# Editing a nanobody against a Steinernema C6 domain-containing protein

The target was a C6 domain-containing protein from Steinernema: MFLAPALLLLLFSKTGFGCIATKNTPGPVAPTKCNQCGDNIRKHETPEDGVPRKAIERDERRQGADGCNRRVIGCDGVPNAQDLFLQWNLMEAGTTRVEGQFDRVDQELECDAQGRWTILREKEKIPITDVECMSV

The starting nanobody, numbered sequentially along its chain, was: QVQLVESGGGLVQAGGSLRLSCAASGFPLRDYFSAWYRQAPGKEREWVAAIFGRGSTTKYADSVKGRFTISRDNAKNTVYLQMNSLKPEDTAVYYCYVAYQGAYWGQGTQVTVSA

Predicted complex (target, then binder):
């Protein structure tokens, strides 16, 4: 390599080398806090005004192969349950349920580039801030 | 096309009764959590009543217990709120909510209870 005037003549520059193209081609900038999601989901586990909330029984984190965090939140139905679901963002982001099954429900969440836990709903990633489990 | 349409609101004197209806279209209502909420001017939306599963479990806020009854007619795909012994404090916009995989809210119906 030359750096004219390179100063260094020719091939050896202060830019050291073997890899001028690689030195001058930085990889894509990945704007990500997707490994920085914390405990930023409020759990509503106390029954209020007869609302049949129960404890969140599973809250497990892992790192995906892409280096981004994943989280599984879940709960179990009451004995002989007639309904069981997770409700997101105090009724603003829908529910997770298993049709016809009231023993167990789980939802996987993904940490997004802004460090927010998200759920995919109808091809849109929805940031999640609140969860509750209901069973009757 | 999922749609919730509320009706039955209006002006009523204290001690009177109203029946609110929430007709669902685009999905069967029967097994899904359904609820009524209300919002008075300058206040946050508050829960009023809920019906779970196939209608075997109903729950009520303490402020309406004994006066309001939630019910569901699966043949008409409609949720009802029967409101008896109405008080001025019950004045609000009443909203129907159905928890399917999406969150579905009605547009609201005004209830006004005069002294």
């Amino acid at each position: 390599m030359f750096l004219a005037p390179a100063l260094l003549l020719l091939l050896f520059s202060k830019t050291g080398f073997g890899c001028i193209a690689t030195k001058n081609t930085p990889g894509p900038v990945a704007p990500t806090k997707c490994n920085q999601c914390g405990d930023n989901i409020r759990k509503h586990e106390t029954p209020e005004d007869g609302v049949p909330r129960k404890a969140i029984e599973r809250d497990e984190r892992r790192q995906g192969a892409d280096g981004c965090n994943r989280r599984v939140i879940g709960c179990d139905g009451v004995p002989n349950a007639q309904d069981l679901f997770l409700q997101w963002n105090l009724m603003e982001a829908g529910t997770t349920r298993v049709e016809g099954q009231f023993d167990r429900v789980d939802q996987e969440l993904e940490c997004d580039a802004q460090g927010r836990w998200t759920i995919l709903r109808e091809k849109e990633k929805i940031p999640i801030t609140d969860v509750e489990c209901m069973s009757v | 096309q999922v749609q919730l349409v509320e009706s039955g609101g209006g002006l009523v004197q204290a001690g009177g009764s109203l029946r609110l209806s929430c007709a669902a279209s685009g999905f069967p209502l029967r097994d899904y959590f359904s609820a009524w909420y209300r919002q008075a001017p300058g206040k946050e939306r508050e829960w009023v009543a809920a019906i779970f599963g196939r209608g075997s479990t109903t729950k009520y806020a303490d402020s309406v217990k004994g006066r309001f009854t939630i019910s569901r007619d699966n043949a008409k795909n409609t949720v009802y709120l029967q409101m008896n012994s109405l008080k001025p404090e019950d004045t609000a916009v009443y909203y129907c909510y159905v928890a399917y995989q999406g969150a579905y809210w009605g547009q609201g119906t005004q209830v006004t209870v005069s002294a």

Every structure and every effect on binding described here was predicted by computer, and none was measured.

## CDR1 and the loops facing target E92, D83 and Q82

The first variant carried S34→T in CDR1, and its predicted affinity was lower than that of the starting design. Binder S34 had no stable contact with the target, and with threonine the complex could not be modelled reliably. The extra methyl group may have disturbed the nanobody's own packing, but the contacts offered no explanation.

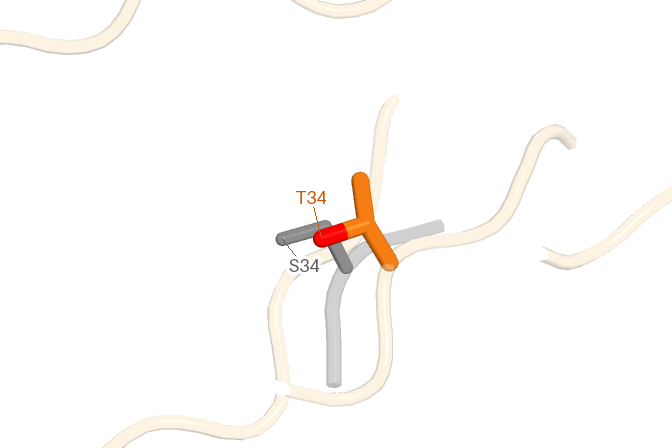
Binder S34→T is shown with no target residue near enough to draw; close-ups have the old side chain in gray, the new one in orange and any target residues in blue. Only one of the repeated predictions is pictured each time, with dashes for its possible hydrogen bonds; only those that persist from model to model count as bonds in the text.

For A103→F in CDR3, the predicted effect was negative. Binder A103 had rested against target E92, whereas the variant had no dependable placement on the target. A site that suited a methyl group may have lacked room for an aromatic ring.

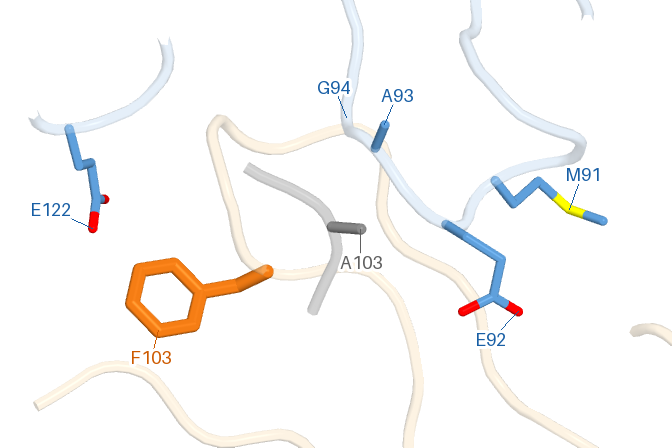
Binder A103→F is shown with target M91, E92, A93, G94 and E122.

At the same position, A103→I lowered predicted affinity. Isoleucine is smaller than phenylalanine but branches next to the backbone, which could have crowded target E92. The binding arrangement was too uncertain to confirm this.

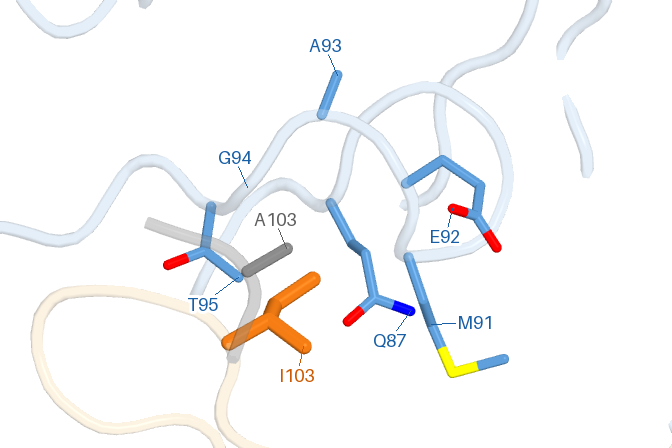
Binder A103→I appears beside target Q87 and M91 through T95.

In CDR2, G53→K had a negative predicted effect. The backbone of binder G53 had formed a hydrogen bond with target D83. Lysine could in principle pair with that acid, but no trustworthy complex emerged. The loop may have depended on the small size or backbone freedom of glycine.

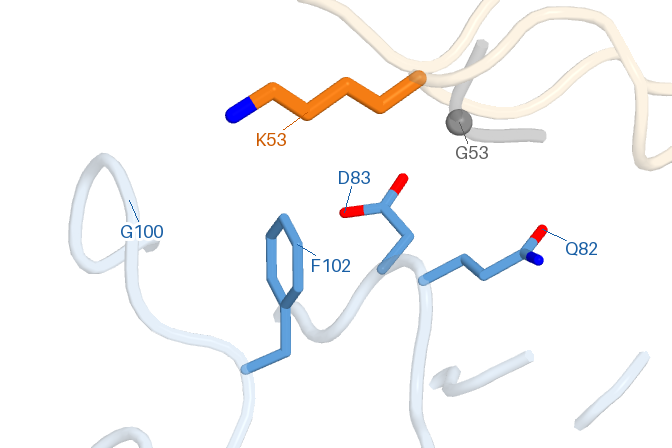
Binder G53→K is drawn with target Q82, D83, G100 and F102.

Back in CDR3, A103→V gave lower predicted affinity. The model could not settle on a placement, so the fate of the contact with target E92 was unknown. Valine adds just two carbons to alanine, which suggested that there was little space to spare.

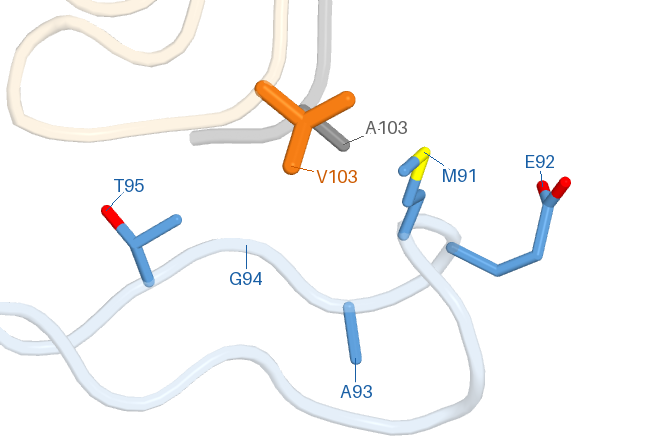
Target M91 through T95 are shown around binder A103→V.

The predicted effect of S56→K in CDR2 was negative. Binder S56 had made a hydrogen bond to target Q82, and the variant gave no reliable structure for comparison. A long, charged side chain was plausibly a poor substitute for a short hydroxyl-bearing one. The starting design remained the running best.

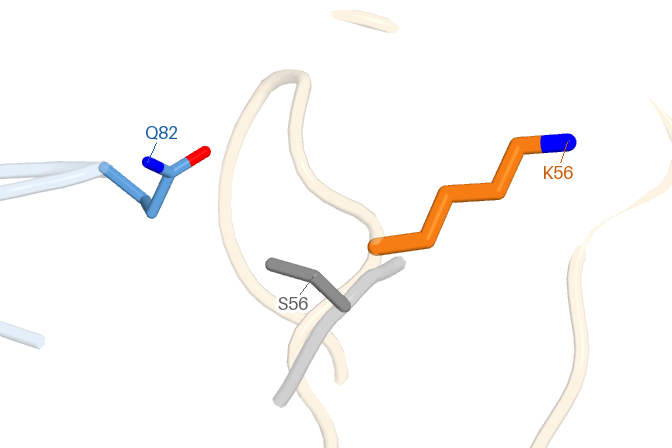
Binder S56→K is shown next to target Q82.

## CDR3 and CDR2 around the target's acidic residues

With G102→R in CDR3, predicted affinity was much higher. Binder G102 had only grazed target G94, while arginine lay against target E122 and formed a salt bridge with it. Its length and positive charge probably let it use an acidic partner that glycine could not reach.

Nearby, binder Y100 gained a hydrogen bond between its backbone and that of target T95, and binder Q101 gained packing against target R121. Binder Y97 lost its packing against target Q87. The benefit may thus have included a resettling of CDR3 as a whole. This variant became the running best.

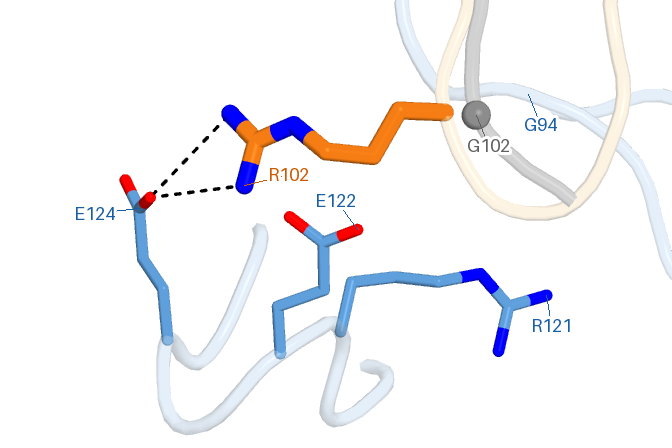
Binder G102→R is drawn with target G94, R121, E122 and E124.

On that background, K59→P in CDR2 had a strongly negative predicted effect. Binder K59 had made only glancing contact with target G50 and V136, yet the proline variant could not be placed with any certainty. Proline restricts the backbone and lacks an amide hydrogen, so it may have distorted the strand supporting CDR2.

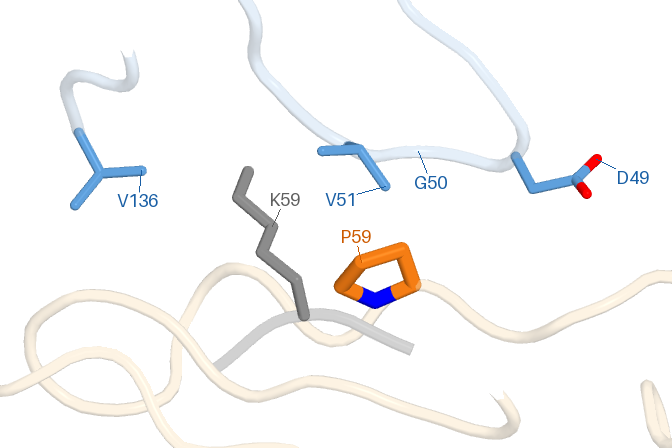
Binder K59→P appears with target D49, G50, V51 and V136.

The CDR2 edit G53→T left predicted affinity far below that of the running best. Threonine kept the backbone hydrogen bond to target D83 and added another hydrogen bond to the same residue, so the contacts did not explain the loss. Together with the lysine result, this suggested that the loop's shape favored glycine.

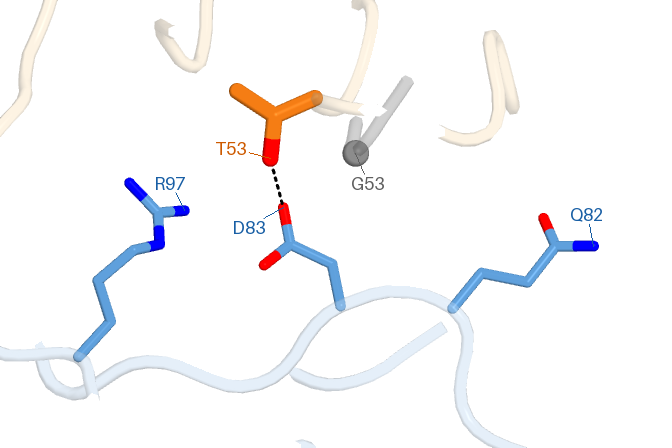
Binder G53→T is shown among target Q82, D83 and R97.

For A103→T in CDR3, the predicted effect was large and negative. Where alanine had simply leaned on target E92, threonine packed against M91 and E92 and formed hydrogen bonds to the target backbone from M91 through G94. These added contacts did not account for the outcome. All four replacements at this position were larger than alanine, so a cost of fitting extra bulk was a reasonable inference. The running best still carried only G102→R.

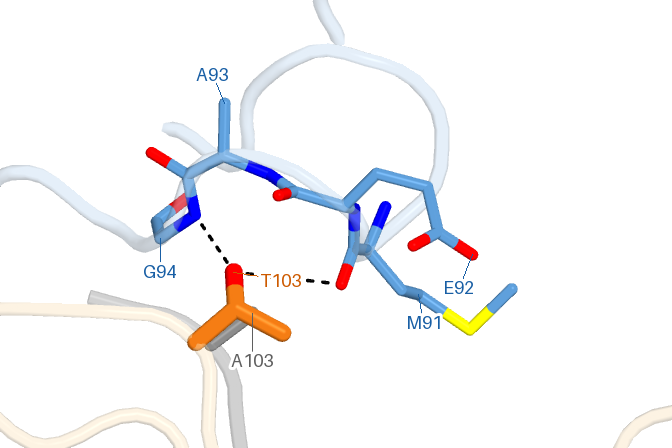
Binder A103→T is drawn beside target M91, E92, A93 and G94.

## The target surface around F85 and V136

Predicted affinity rose with T57→V in CDR2. Binder T57 had packed against target V136, and valine kept that contact while also meeting target Q82. The two side chains have nearly the same shape, with a methyl group in valine replacing the hydroxyl. That nonpolar surface probably suited V136 and the carbon portion of Q82 better. The edit joined G102→R in the running best.

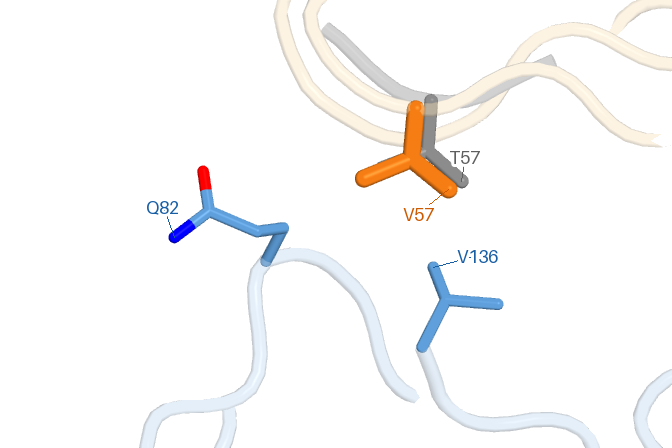
Binder T57→V is shown with target Q82 and V136.

In CDR1, F33→M had a positive predicted effect. Both side chains packed against target F85, and the contact changes lay elsewhere. Relative to the running best, binder Y32 gained packing on target R97, and the backbones of binder A99 and Q101 gained hydrogen bonds to target T95. Binder R30 lost a salt bridge with target E99, and binder D62 lost packing against target D49.

Flexible methionine may have preserved the hydrophobic contact while letting the loops sit more comfortably, although no single contact could be credited. The edit was carried forward.

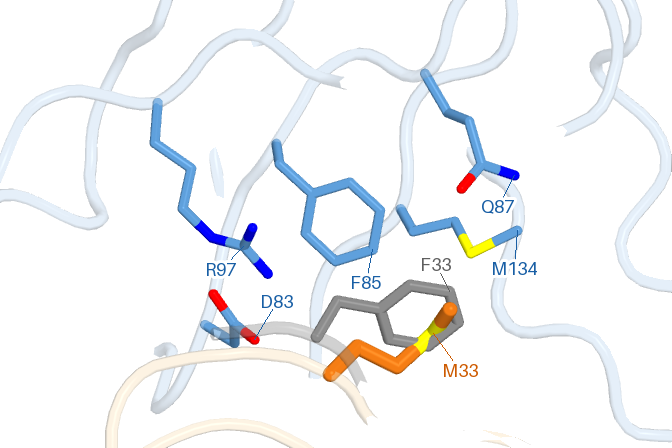
Binder F33→M appears with target D83, F85, Q87, R97 and M134.

## CDR3 along target T95 and CDR2 beside target Q82

With Q101→E in CDR3, predicted affinity was essentially unchanged. Both residues bonded through their backbone to the backbone of target T95. Glutamine also made a backbone hydrogen bond to target R121, whereas glutamate packed against that residue. No salt bridge appeared despite the opposite charges, which may be why the edit brought no advantage. The running best kept Q101.

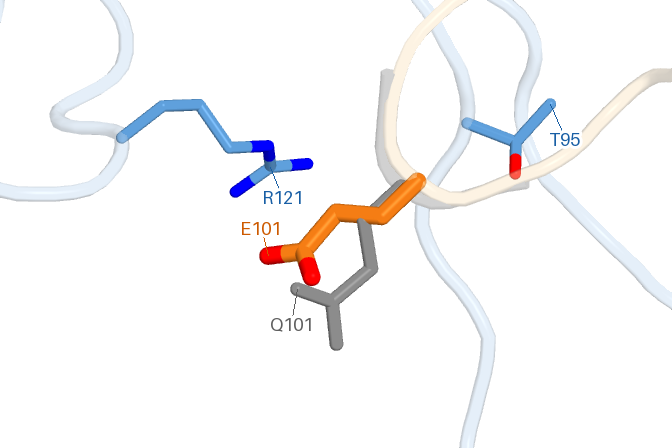
Binder Q101→E is drawn with target T95 and R121.

One position earlier, Y100→T gave higher predicted affinity. Threonine retained the backbone hydrogen bonds that tyrosine had made to target T95, while binder Q101 lost its bond to the T95 backbone. The contacts therefore did not explain the gain. The aromatic ring seemed dispensable, and threonine's preference for extended conformations may have suited pairing with a target strand. This variant became the running best.

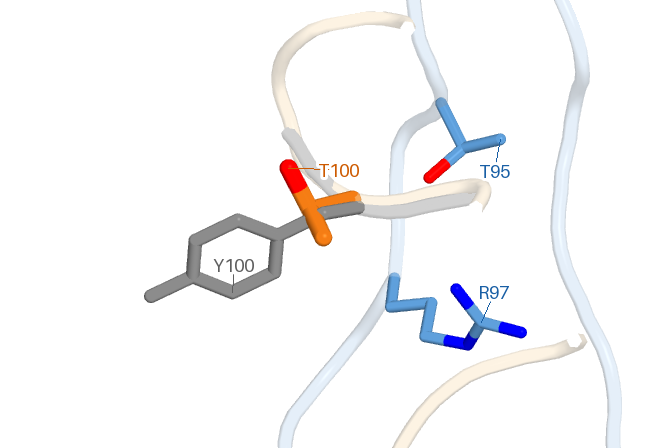
Binder Y100→T is shown beside target T95 and R97.

The predicted effect of V57→I in CDR2 was about neutral. Isoleucine lay against target Q82 and V136 just as valine had. Its extra carbon was apparently tolerated but found no new partner, and V57 was retained.

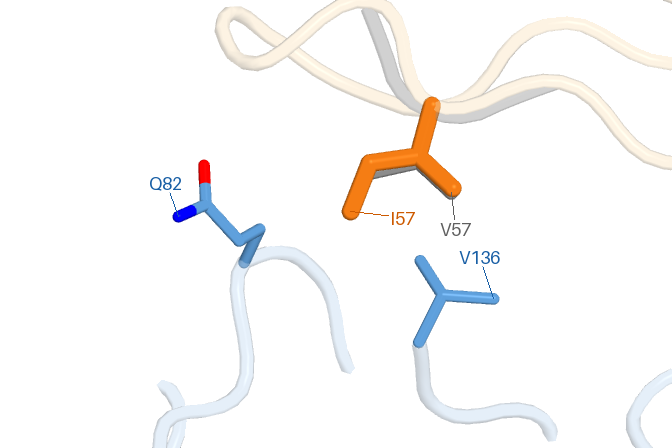
Target Q82 and V136 are drawn alongside binder V57→I.

## The interface as a whole

The best design overall combined F33→M, T57→V, Y100→T and G102→R. Its interface was modelled with confidence, and its predicted affinity was much higher than that of the starting nanobody.

Its sequence was: QVQLVESGGGLVQAGGSLRLSCAASGFPLRDYMSAWYRQAPGKEREWVAAIFGRGSVTKYADSVKGRFTISRDNAKNTVYLQMNSLKPEDTAVYYCYVATQRAYWGQGTQVTVSA

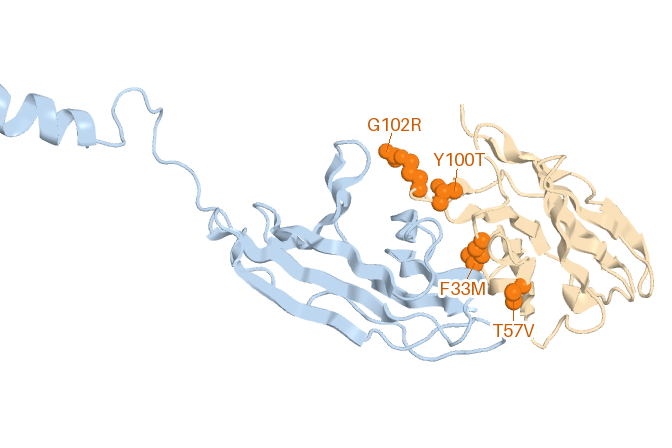
The whole final complex is shown with the target in pale blue, the binder in pale orange and the side chains that differ from the start as orange spheres.

In CDR3, the predictions favored a long, positively charged side chain at binder position 102, where arginine paired with target E122 and gave the largest predicted gain. Binder positions 99 to 101 worked through their backbone, bonding to target T95 and R121. Threonine was preferred to tyrosine at 100, while glutamine and glutamate were about equal at 101. Position 103, against target E92, was best left as a small alanine.

Around target F85 and V136, the predictions favored nonpolar side chains of moderate size: methionine at binder position 33, and valine or isoleucine at 57. Binder aromatics supplied much of the remaining packing, with Y32 on target R97, W47 on target G50 to P52, and F52 on target P52, D83, F85 and V136. Binder Y37, Y97 and W105 gathered around target M91. These aromatics were never edited, so their importance was inferred from the modelled contacts alone.

The predictions argued against enlarging binder A103 or G53, even when the new side chain offered extra hydrogen bonds. They also disfavored lysine in place of binder S56, threonine in place of S34 and proline in place of K59, although the last two positions had little or no target contact when edited. Overall, they favored a binder that kept positions 53 and 103 small, met the target's hydrophobic residues with nonpolar side chains, and reached target E122 with a positive charge.